# Fitting a helical minibinder to a DUF2267 protein

How does a small helical protein cover a surface that is partly oily and partly charged? This site on a DUF2267 domain-containing protein from Burkholderiales mixes aromatic and aliphatic side chains with arginines and a glutamate. Burying nonpolar groups is generally favorable, whereas burying a charge without a partner is costly.

Target sequence: MRNFVQQGQRELGADFDVPSGRGFIALLEAFRATGGTAPSAIVGRLLEEHQVGNAVSLAKLIHTGQAFGFEWRDSLWIPMFQFDANDLALKVSAQSVRAELPSLWSGWNVAIWFAAPNVRLDGRSPADRLDRDLEAVVQAAQALESVDEFSVPLARRAHEVAAHV

Starting binder, 81 residues: MLTLEEKKEKIFDIIIDYLEYIFEENEESGEELAIIVIKAYFKLVATGDVEEAIEYLEKNRDFIESEEQAEFFEEVIEVLQ

Co-folded model of the target and the binder:
Amino acid sequence: MRNFVQQGQRELGADFDVPSGRGFIALLEAFRATGGTAPSAIVGRLLEEHQVGNAVSLAKLIHTGQAFGFEWRDSLWIPMFQFDANDLALKVSAQSVRAELPSLWSGWNVAIWFAAPNVRLDGRSPADRLDRDLEAVVQAAQALESVDEFSVPLARRAHEVAAHV
Amino acid sequence: MLTLEEKKEKIFDIIIDYLEYIFEENEESGEELAIIVIKAYFKLVATGDVEEAIEYLEKNRDFIESEEQAEFFEEVIEVLQ
């Protein structure tokens, strides 16, 4: 059975349920084209310096679920596609897509989904397509429940095999 | 002289190659230095400030514990300079 999370994990070569060195490398590589991935301490400093007088704490954004990161080696790593390149404002588009993802997903699971090539996005990652076609990315996120409900092809194949035994 | 974008590209490739090496060789002692270099790389990406990235690396030289770590570190410094 294939679903979007499992496909992303397979293509990135990482154990999906547990952070790993190879998974970390894959995430760094995948986010490279959309601004990279930065340690939370660096992002926090950048936000404070750029937003003088009205700084929004990265810790607050993470705590409230407005931004996400993934943990590796006791550090939190922040995919930078979430922030506008010019003013470092948190993108509403990234929040909108994240809201469509399963709420029980870890930051690691969210990162893999945003990083992985997506068949609904012509093989582009959700992070890559976010600014170009938000509606398509939202629909790809919504399709995760549909894929789970549409395991019929695999179940029908198993049923067909059993009927011929 | 390398452009800023060329420096970013080379340093990222050096980092990835080093991470692949240490995980293939099970050299866990190299992970701490790798993280320091990764942090310097993201300072460069975020600010474009080559000298700040060099300064960050130089103040963390005490994390170099082996010849291979030194080679990795100096390769990155050489790209920045």
């Amino acid at each position: 059975m294939r679903n979007f999370v499992q496909q992303g994990q397979r293509e990135l070569g990482a154990d999906f349920d547990v952070p790993s060195g190879r998974g970390f490398i894959a995430l760094l590589e995948a986010f490279r084209a959309t601004g990279g991935t930065a340690p939370s301490a660096i992002v926090g400093r950048l936000l404070e310096e750029h937003q003088v007088g009205n700084a929004v704490s990265l810790a607050k954004l993470i705590h409230t679920g407005q931004a996400f990161g993934f943990e590796w080696r006791d550090s939190l790593w922040i995919p930078m596609f979430q922030f506008d390149a010019n003013d470092l404002a948190l993108k509403v588009s990234a929040q909108s897509v994240r809201a469509e993802l399963p709420s029980l997903w870890s930051g690691w699971n969210v990162a893999i989904w945003f990083a992985a090539p997506n068949v609904r996005l012509d093989g582009r990652s959700p992070a890559d397509r976010l600014d170009r076609d938000l509606e398509a990315v939202v629909q790809a996120a919504q399709a995760l429940e549909s894929v789970d409900e549409f395991s019929v092809p695999l179940a029908r194949r198993a049923h067909e095999v059993a009927a011929h035994v | 002289m390398l452009t800023l974008e060329e420096k970013k590209e080379k340093i990222f490739d050096i980092i990835i190659d080093y991470l692949e090496y240490i995980f293939e060789e099970n050299e866990e002692s190299g992970e701490e230095l790798a993280i320091i270099v990764i942090k310097a790389y993201f300072k460069l990406v975020a600010t474009g400030d080559v000298e700040e990235a060099i300064e960050y690396l130089e103040k963390n030289r005490d994390f170099i514990e082996s010849e291979e770590q030194a080679e990795f570190f100096e390769e990155v410094i050489e790209v920045l300079q």

All structures and outcomes here are computed predictions, not measurements. Each mutant is compared with the reference, the best design so far. Substitutions are always in the binder, and target residues are identified as such.

## Valine in place of Ile38

The starting design has no reliably modelled position on the target, so Ile38, in helix 2, has no assignable partners. Shortening it to valine is predicted to weaken binding. The mutant's placement is also uncertain, so contacts cannot explain the loss.

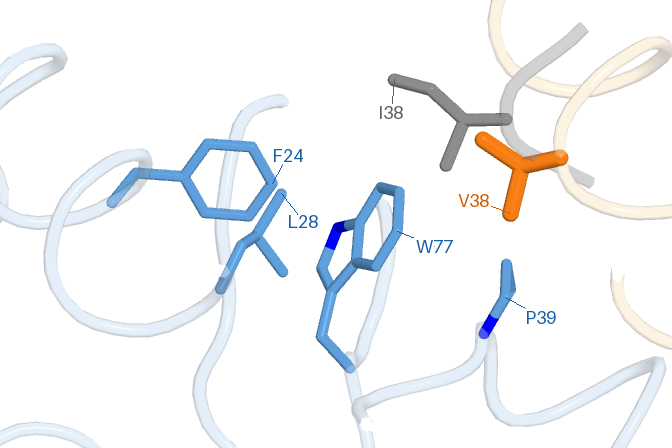
Valine (orange) in place of Ile38 (gray), with target Phe24, Leu28, Pro39 and Trp77 in blue. These views use one predicted model apiece and draw its polar contacts as dashes; the text follows the consensus of the predictions, so the two can differ.

## Leucine in place of Phe42

Leucine replaces the ring of Phe42, another helix 2 residue without known partners. This mutant is predicted to bind worse. It too lacks a dependable placement, leaving the cause open.

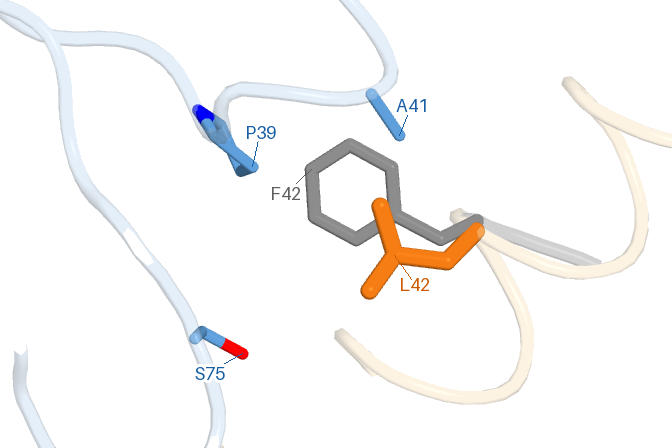
Leucine in place of Phe42, with the old binder overlaid on the new pose, near target Pro39, Ala41 and Ser75.

## Methionine in place of Ile35

Flexible methionine replaces branched Ile35 in helix 2, whose contacts are undefined. Predicted binding is about the same. Met35 rests against target Trp77, but this brings no evident gain, and isoleucine stays.

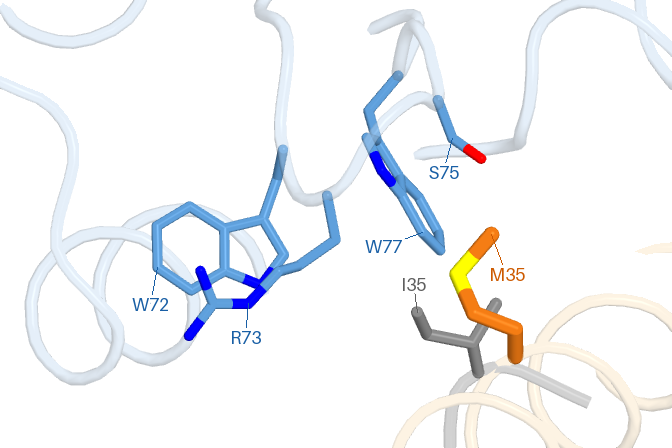
Methionine in place of Ile35, near target Trp72, Arg73 and Trp77.

## Leucine in place of Glu9, isoleucine in place of Glu52

Two acidic residues without established partners, in helices 1 and 3 respectively, become hydrophobic. The pair is predicted to destabilize the complex. No trustworthy arrangement emerges, and neither substitution can be singled out.

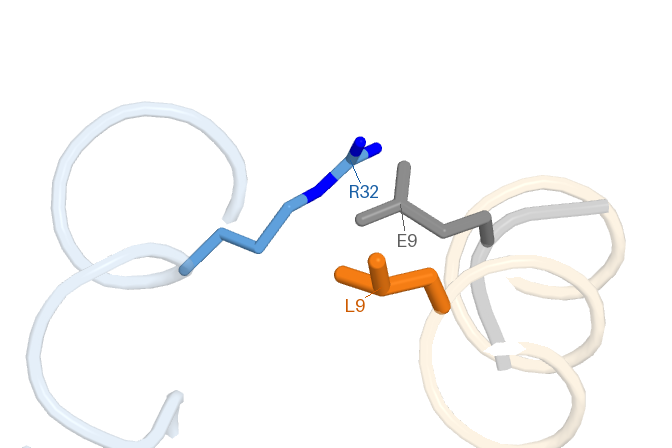
Leucine in place of Glu9, near target Arg32.

## Methionine in place of Phe12

In helix 1, Phe12, whose partners are likewise unresolved, becomes methionine. Predicted binding hardly changes. The binder's position remains uncertain, and the starting design is still the reference.

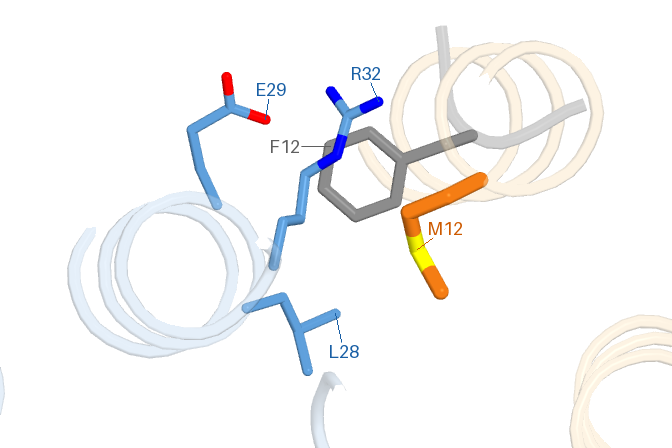
Methionine in place of Phe12, near target Leu28, Glu29 and Arg32.

## Alanine in place of Phe42

Phe42, still without defined contacts, is cut back to a methyl side chain. The modelled interface improves greatly, and this mutant becomes the reference. Ala42 sits against target Ala38. Since leucine here is unfavorable, a plausible reading is that only a small side chain lets helix 2 approach the target's strand.

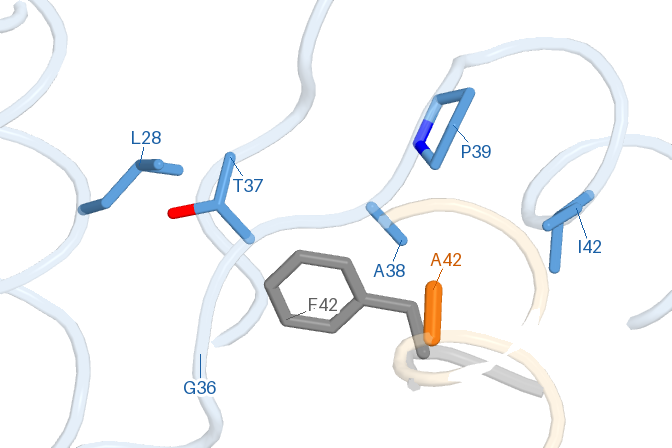
Alanine in place of Phe42, near target Ala38, Pro39 and Ile42.

## Alanine in place of Glu31, leucine in place of Ala42

Both substitutions fall in helix 2, where Glu31 forms a salt bridge with target Arg73 and Ala42 meets target Ala38. The mutant is predicted to bind far more weakly. It no longer settles reliably on the target. Crowding at position 42 would fit the earlier results, although the lost salt bridge may contribute.

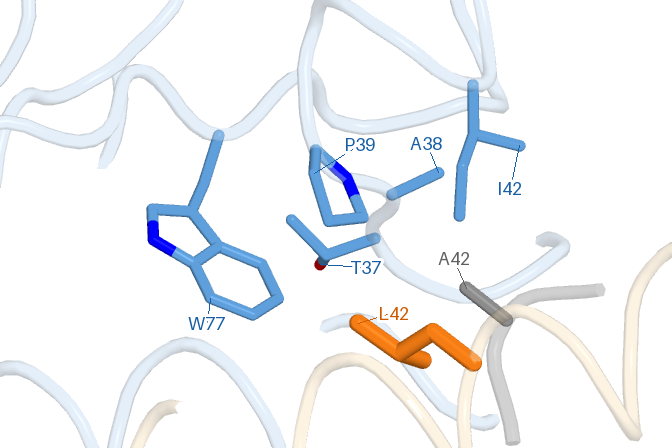
Leucine in place of Ala42, near target Ala38, Pro39 and Ile42.

## Glutamine in place of Lys39

Lys39 in helix 2, which lies against target Pro39, becomes neutral glutamine. The substitution is predicted to stabilize the complex and is carried forward. Gln39 and the binder's Lys43 now both touch target Ile42. This nonpolar patch may accept an amide more readily than a charge.

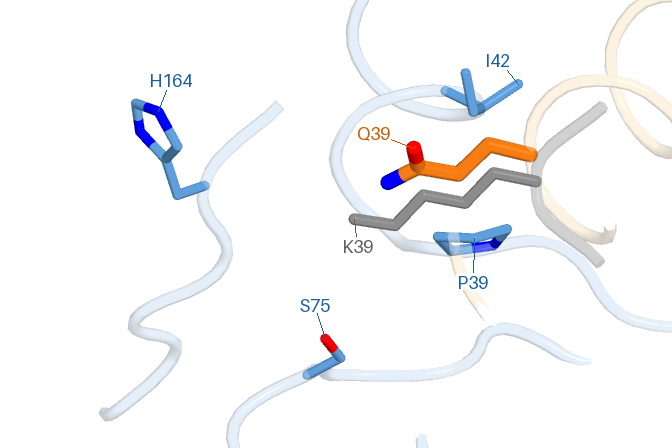
Glutamine in place of Lys39, near target Pro39 and Ile42.

## Histidine in place of Phe12

Histidine replaces Phe12, which in the reference contacts target Leu28, Glu29 and Arg32. Binding is predicted to be tighter, so histidine is kept. His12 still touches target Glu29 and Arg32 and hydrogen bonds to the backbone of target Leu28. A polar ring probably suits these charged surroundings better than phenylalanine or methionine, though methionine is tested only in the starting design.

Other contacts shift too. The binder's Glu20 loses its close approach to the like charge of target Glu29, Val45 reaches target Gly35, and Ala42 loses touch with target Ala38.

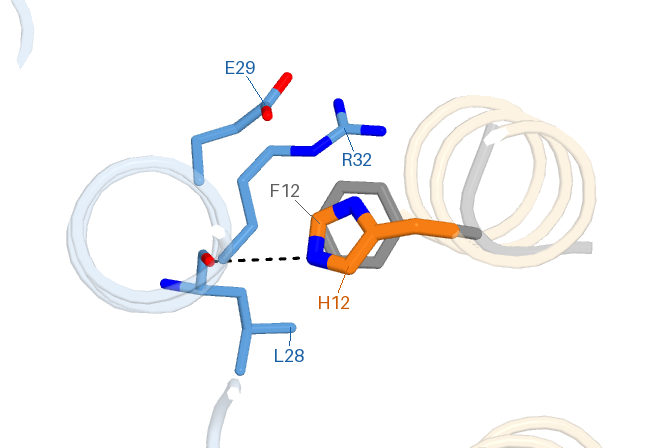
Histidine in place of Phe12, near target Leu28, Glu29 and Arg32.

## Valine in place of Phe23, tryptophan in place of Glu31

Phe23 in helix 1 touches target Gly21, Phe24, Ile25 and Trp72, while Glu31 pairs with target Arg73. With both replaced, the design is predicted to bind better and becomes the reference.

Val23 retains target Gly21 and Ile25, and Trp31 spans target Gly21, Phe24, Trp72 and Arg73. The binder's Glu28 takes over the salt bridge, Ile35 also meets that arginine, and Leu19 reaches target Phe24. Meanwhile, His12 loses its hydrogen bond and Gln39 draws away from target Pro39 and Ile42. Valine may make room for the broad indole ring, but the two effects are not separated.

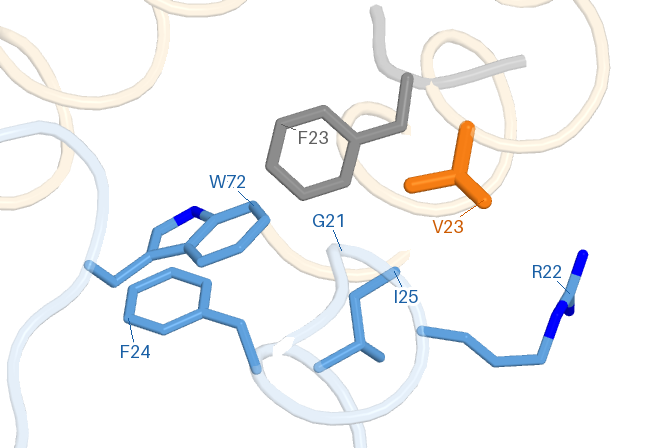
Valine in place of Phe23, near target Gly21, Phe24, Ile25 and Trp72.

## Histidine in place of Leu19, phenylalanine in place of Ile35

Leu19 in helix 1 lies on target Phe24 and Ile25, and Ile35 on target Arg73 and Trp77. When both become rings, the modelled interface deteriorates sharply. Yet His19 adds target Leu28, and Phe35 adds target Phe24 and Trp72, so contacts alone do not explain the result. Burying a polar histidine or crowding in a phenylalanine could be responsible.

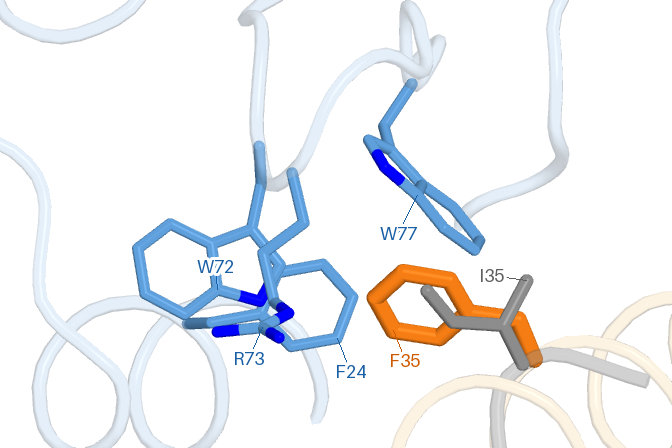
Phenylalanine in place of Ile35, near target Phe24, Trp72, Arg73 and Trp77.

## Phenylalanine in place of Ala34

Ala34 in helix 2 makes no consistent contact with the target. Enlarging it to phenylalanine leaves predicted binding about level, so alanine stays. Phe34 reaches target Phe24 and Trp77, and Ile38 and Gln39 gain contact with target Pro39. However, the binder's Trp31, Ile35 and Ile38 give up other contacts, so gains and losses may cancel.

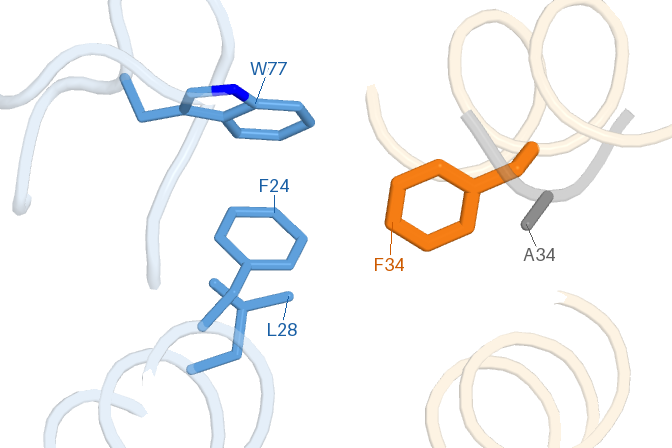
Phenylalanine in place of Ala34, near target Phe24, Leu28 and Trp77.

## Aspartate in place of Glu24

Glu24 in helix 1, which only grazes target Arg22, is shortened to aspartate. The complex is predicted to be about as stable, and the reference stands. Asp24 does form a salt bridge with that arginine, but the cost of displacing water may offset the attraction.

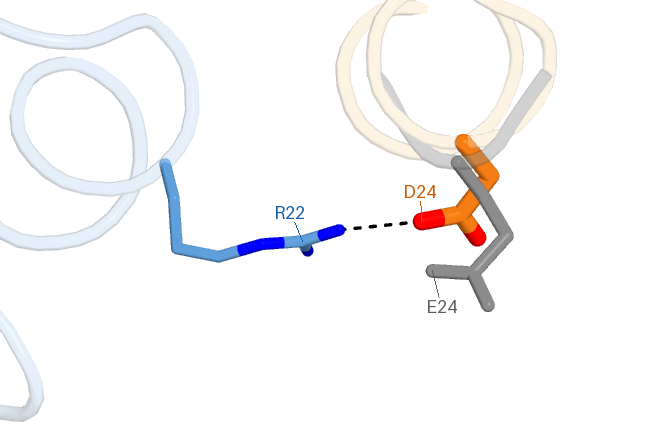
Aspartate in place of Glu24, near target Arg22.

## Methionine in place of Gln39

Methionine replaces Gln39, now in only faint contact with target Pro39 and Ile42. The modelled interface scarcely improves or deteriorates, and glutamine remains. Met39 leans on target Pro39. The similar results fit the idea that shedding lysine's charge matters more than adding nonpolar surface here.

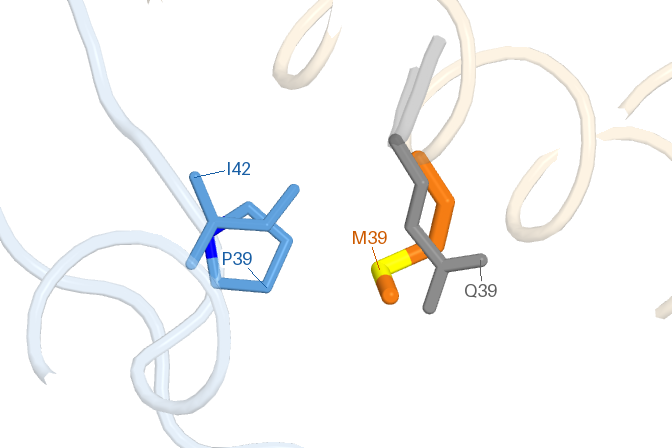
Methionine in place of Gln39, near target Pro39 and Ile42.

## Valine in place of Trp31

Valine replaces the indole that covers target Gly21, Phe24, Trp72 and Arg73. This mutant is predicted to bind more weakly. Val31 touches only target Trp72 and Arg73, suggesting that it is too short to reach the target's helix.

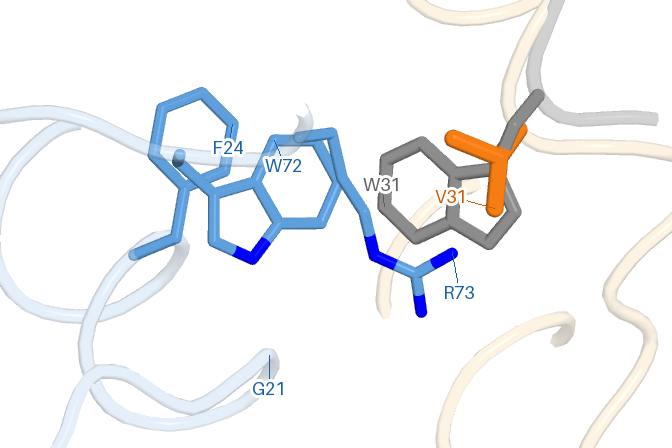
Valine in place of Trp31, near target Gly21, Phe24, Trp72 and Arg73.

## Methionine in place of Glu24, phenylalanine in place of Trp31

Glu24 brushes target Arg22, and Trp31 stretches from target Trp72 and Arg73 to target Gly21 and Phe24. Replacing both is predicted to destabilize the complex. Met24 remains marginal, while Phe31 loses the same partners as valine. Aromatic character alone therefore seems insufficient, although methionine may share the blame.

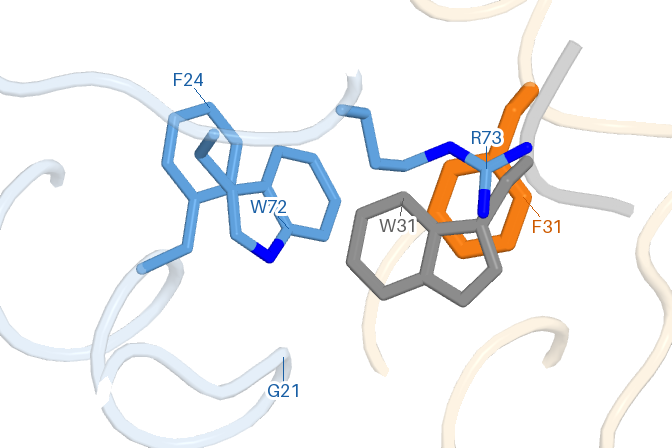
Phenylalanine in place of Trp31, near target Gly21, Phe24, Trp72 and Arg73.

## The resulting design

The best design overall carries His12, Val23, Trp31, Gln39 and Ala42. It is predicted to bind far better than the start, and its interface is modelled with confidence.

Final sequence: MLTLEEKKEKIHDIIIDYLEYIVEENEESGWELAIIVIQAYAKLVATGDVEEAIEYLEKNRDFIESEEQAEFFEEVIEVLQ

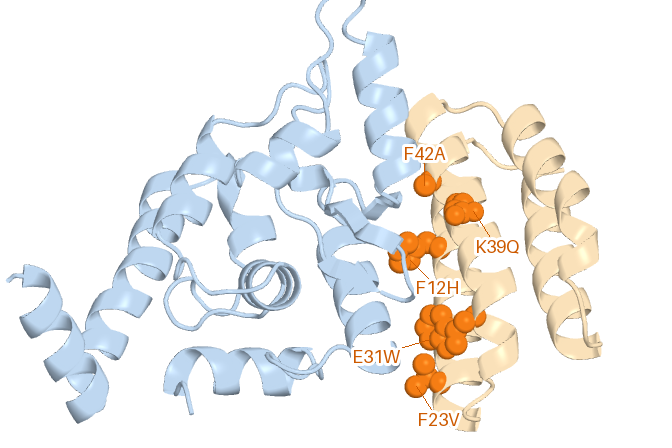
The whole final complex, with the target pale blue, the binder pale orange and side chains that differ from the start as orange spheres.

## What this target wants from a binder

The predictions favor a nonpolar face built from two helices. On helix 1, Ile16, Leu19 and Val23 cover the target's helix around Phe24 and Ile25. On helix 2, Ile35 and Ile38 meet target Trp77, Lys43 meets target Ile42, and Ala46 meets target Leu46.

Size appears to matter most at two binder positions. Alanine is favored at 42, which again sits against target Ala38 in the final model. Tryptophan is favored at 31, alongside valine at 23, to span target Phe24 and Trp72.

Around this face, the models favor histidine at 12 and an uncharged residue at 39. The binder's Asp13 and Glu28 pair with target Arg32 and Arg73 respectively, and Glu9 makes a backbone hydrogen bond to target Arg32.

The predictions argue against bulk at 42, shrinking Trp31, and combining histidine at 19 with phenylalanine at 35. Extra contacts at 24 or 34 bring no clear predicted benefit.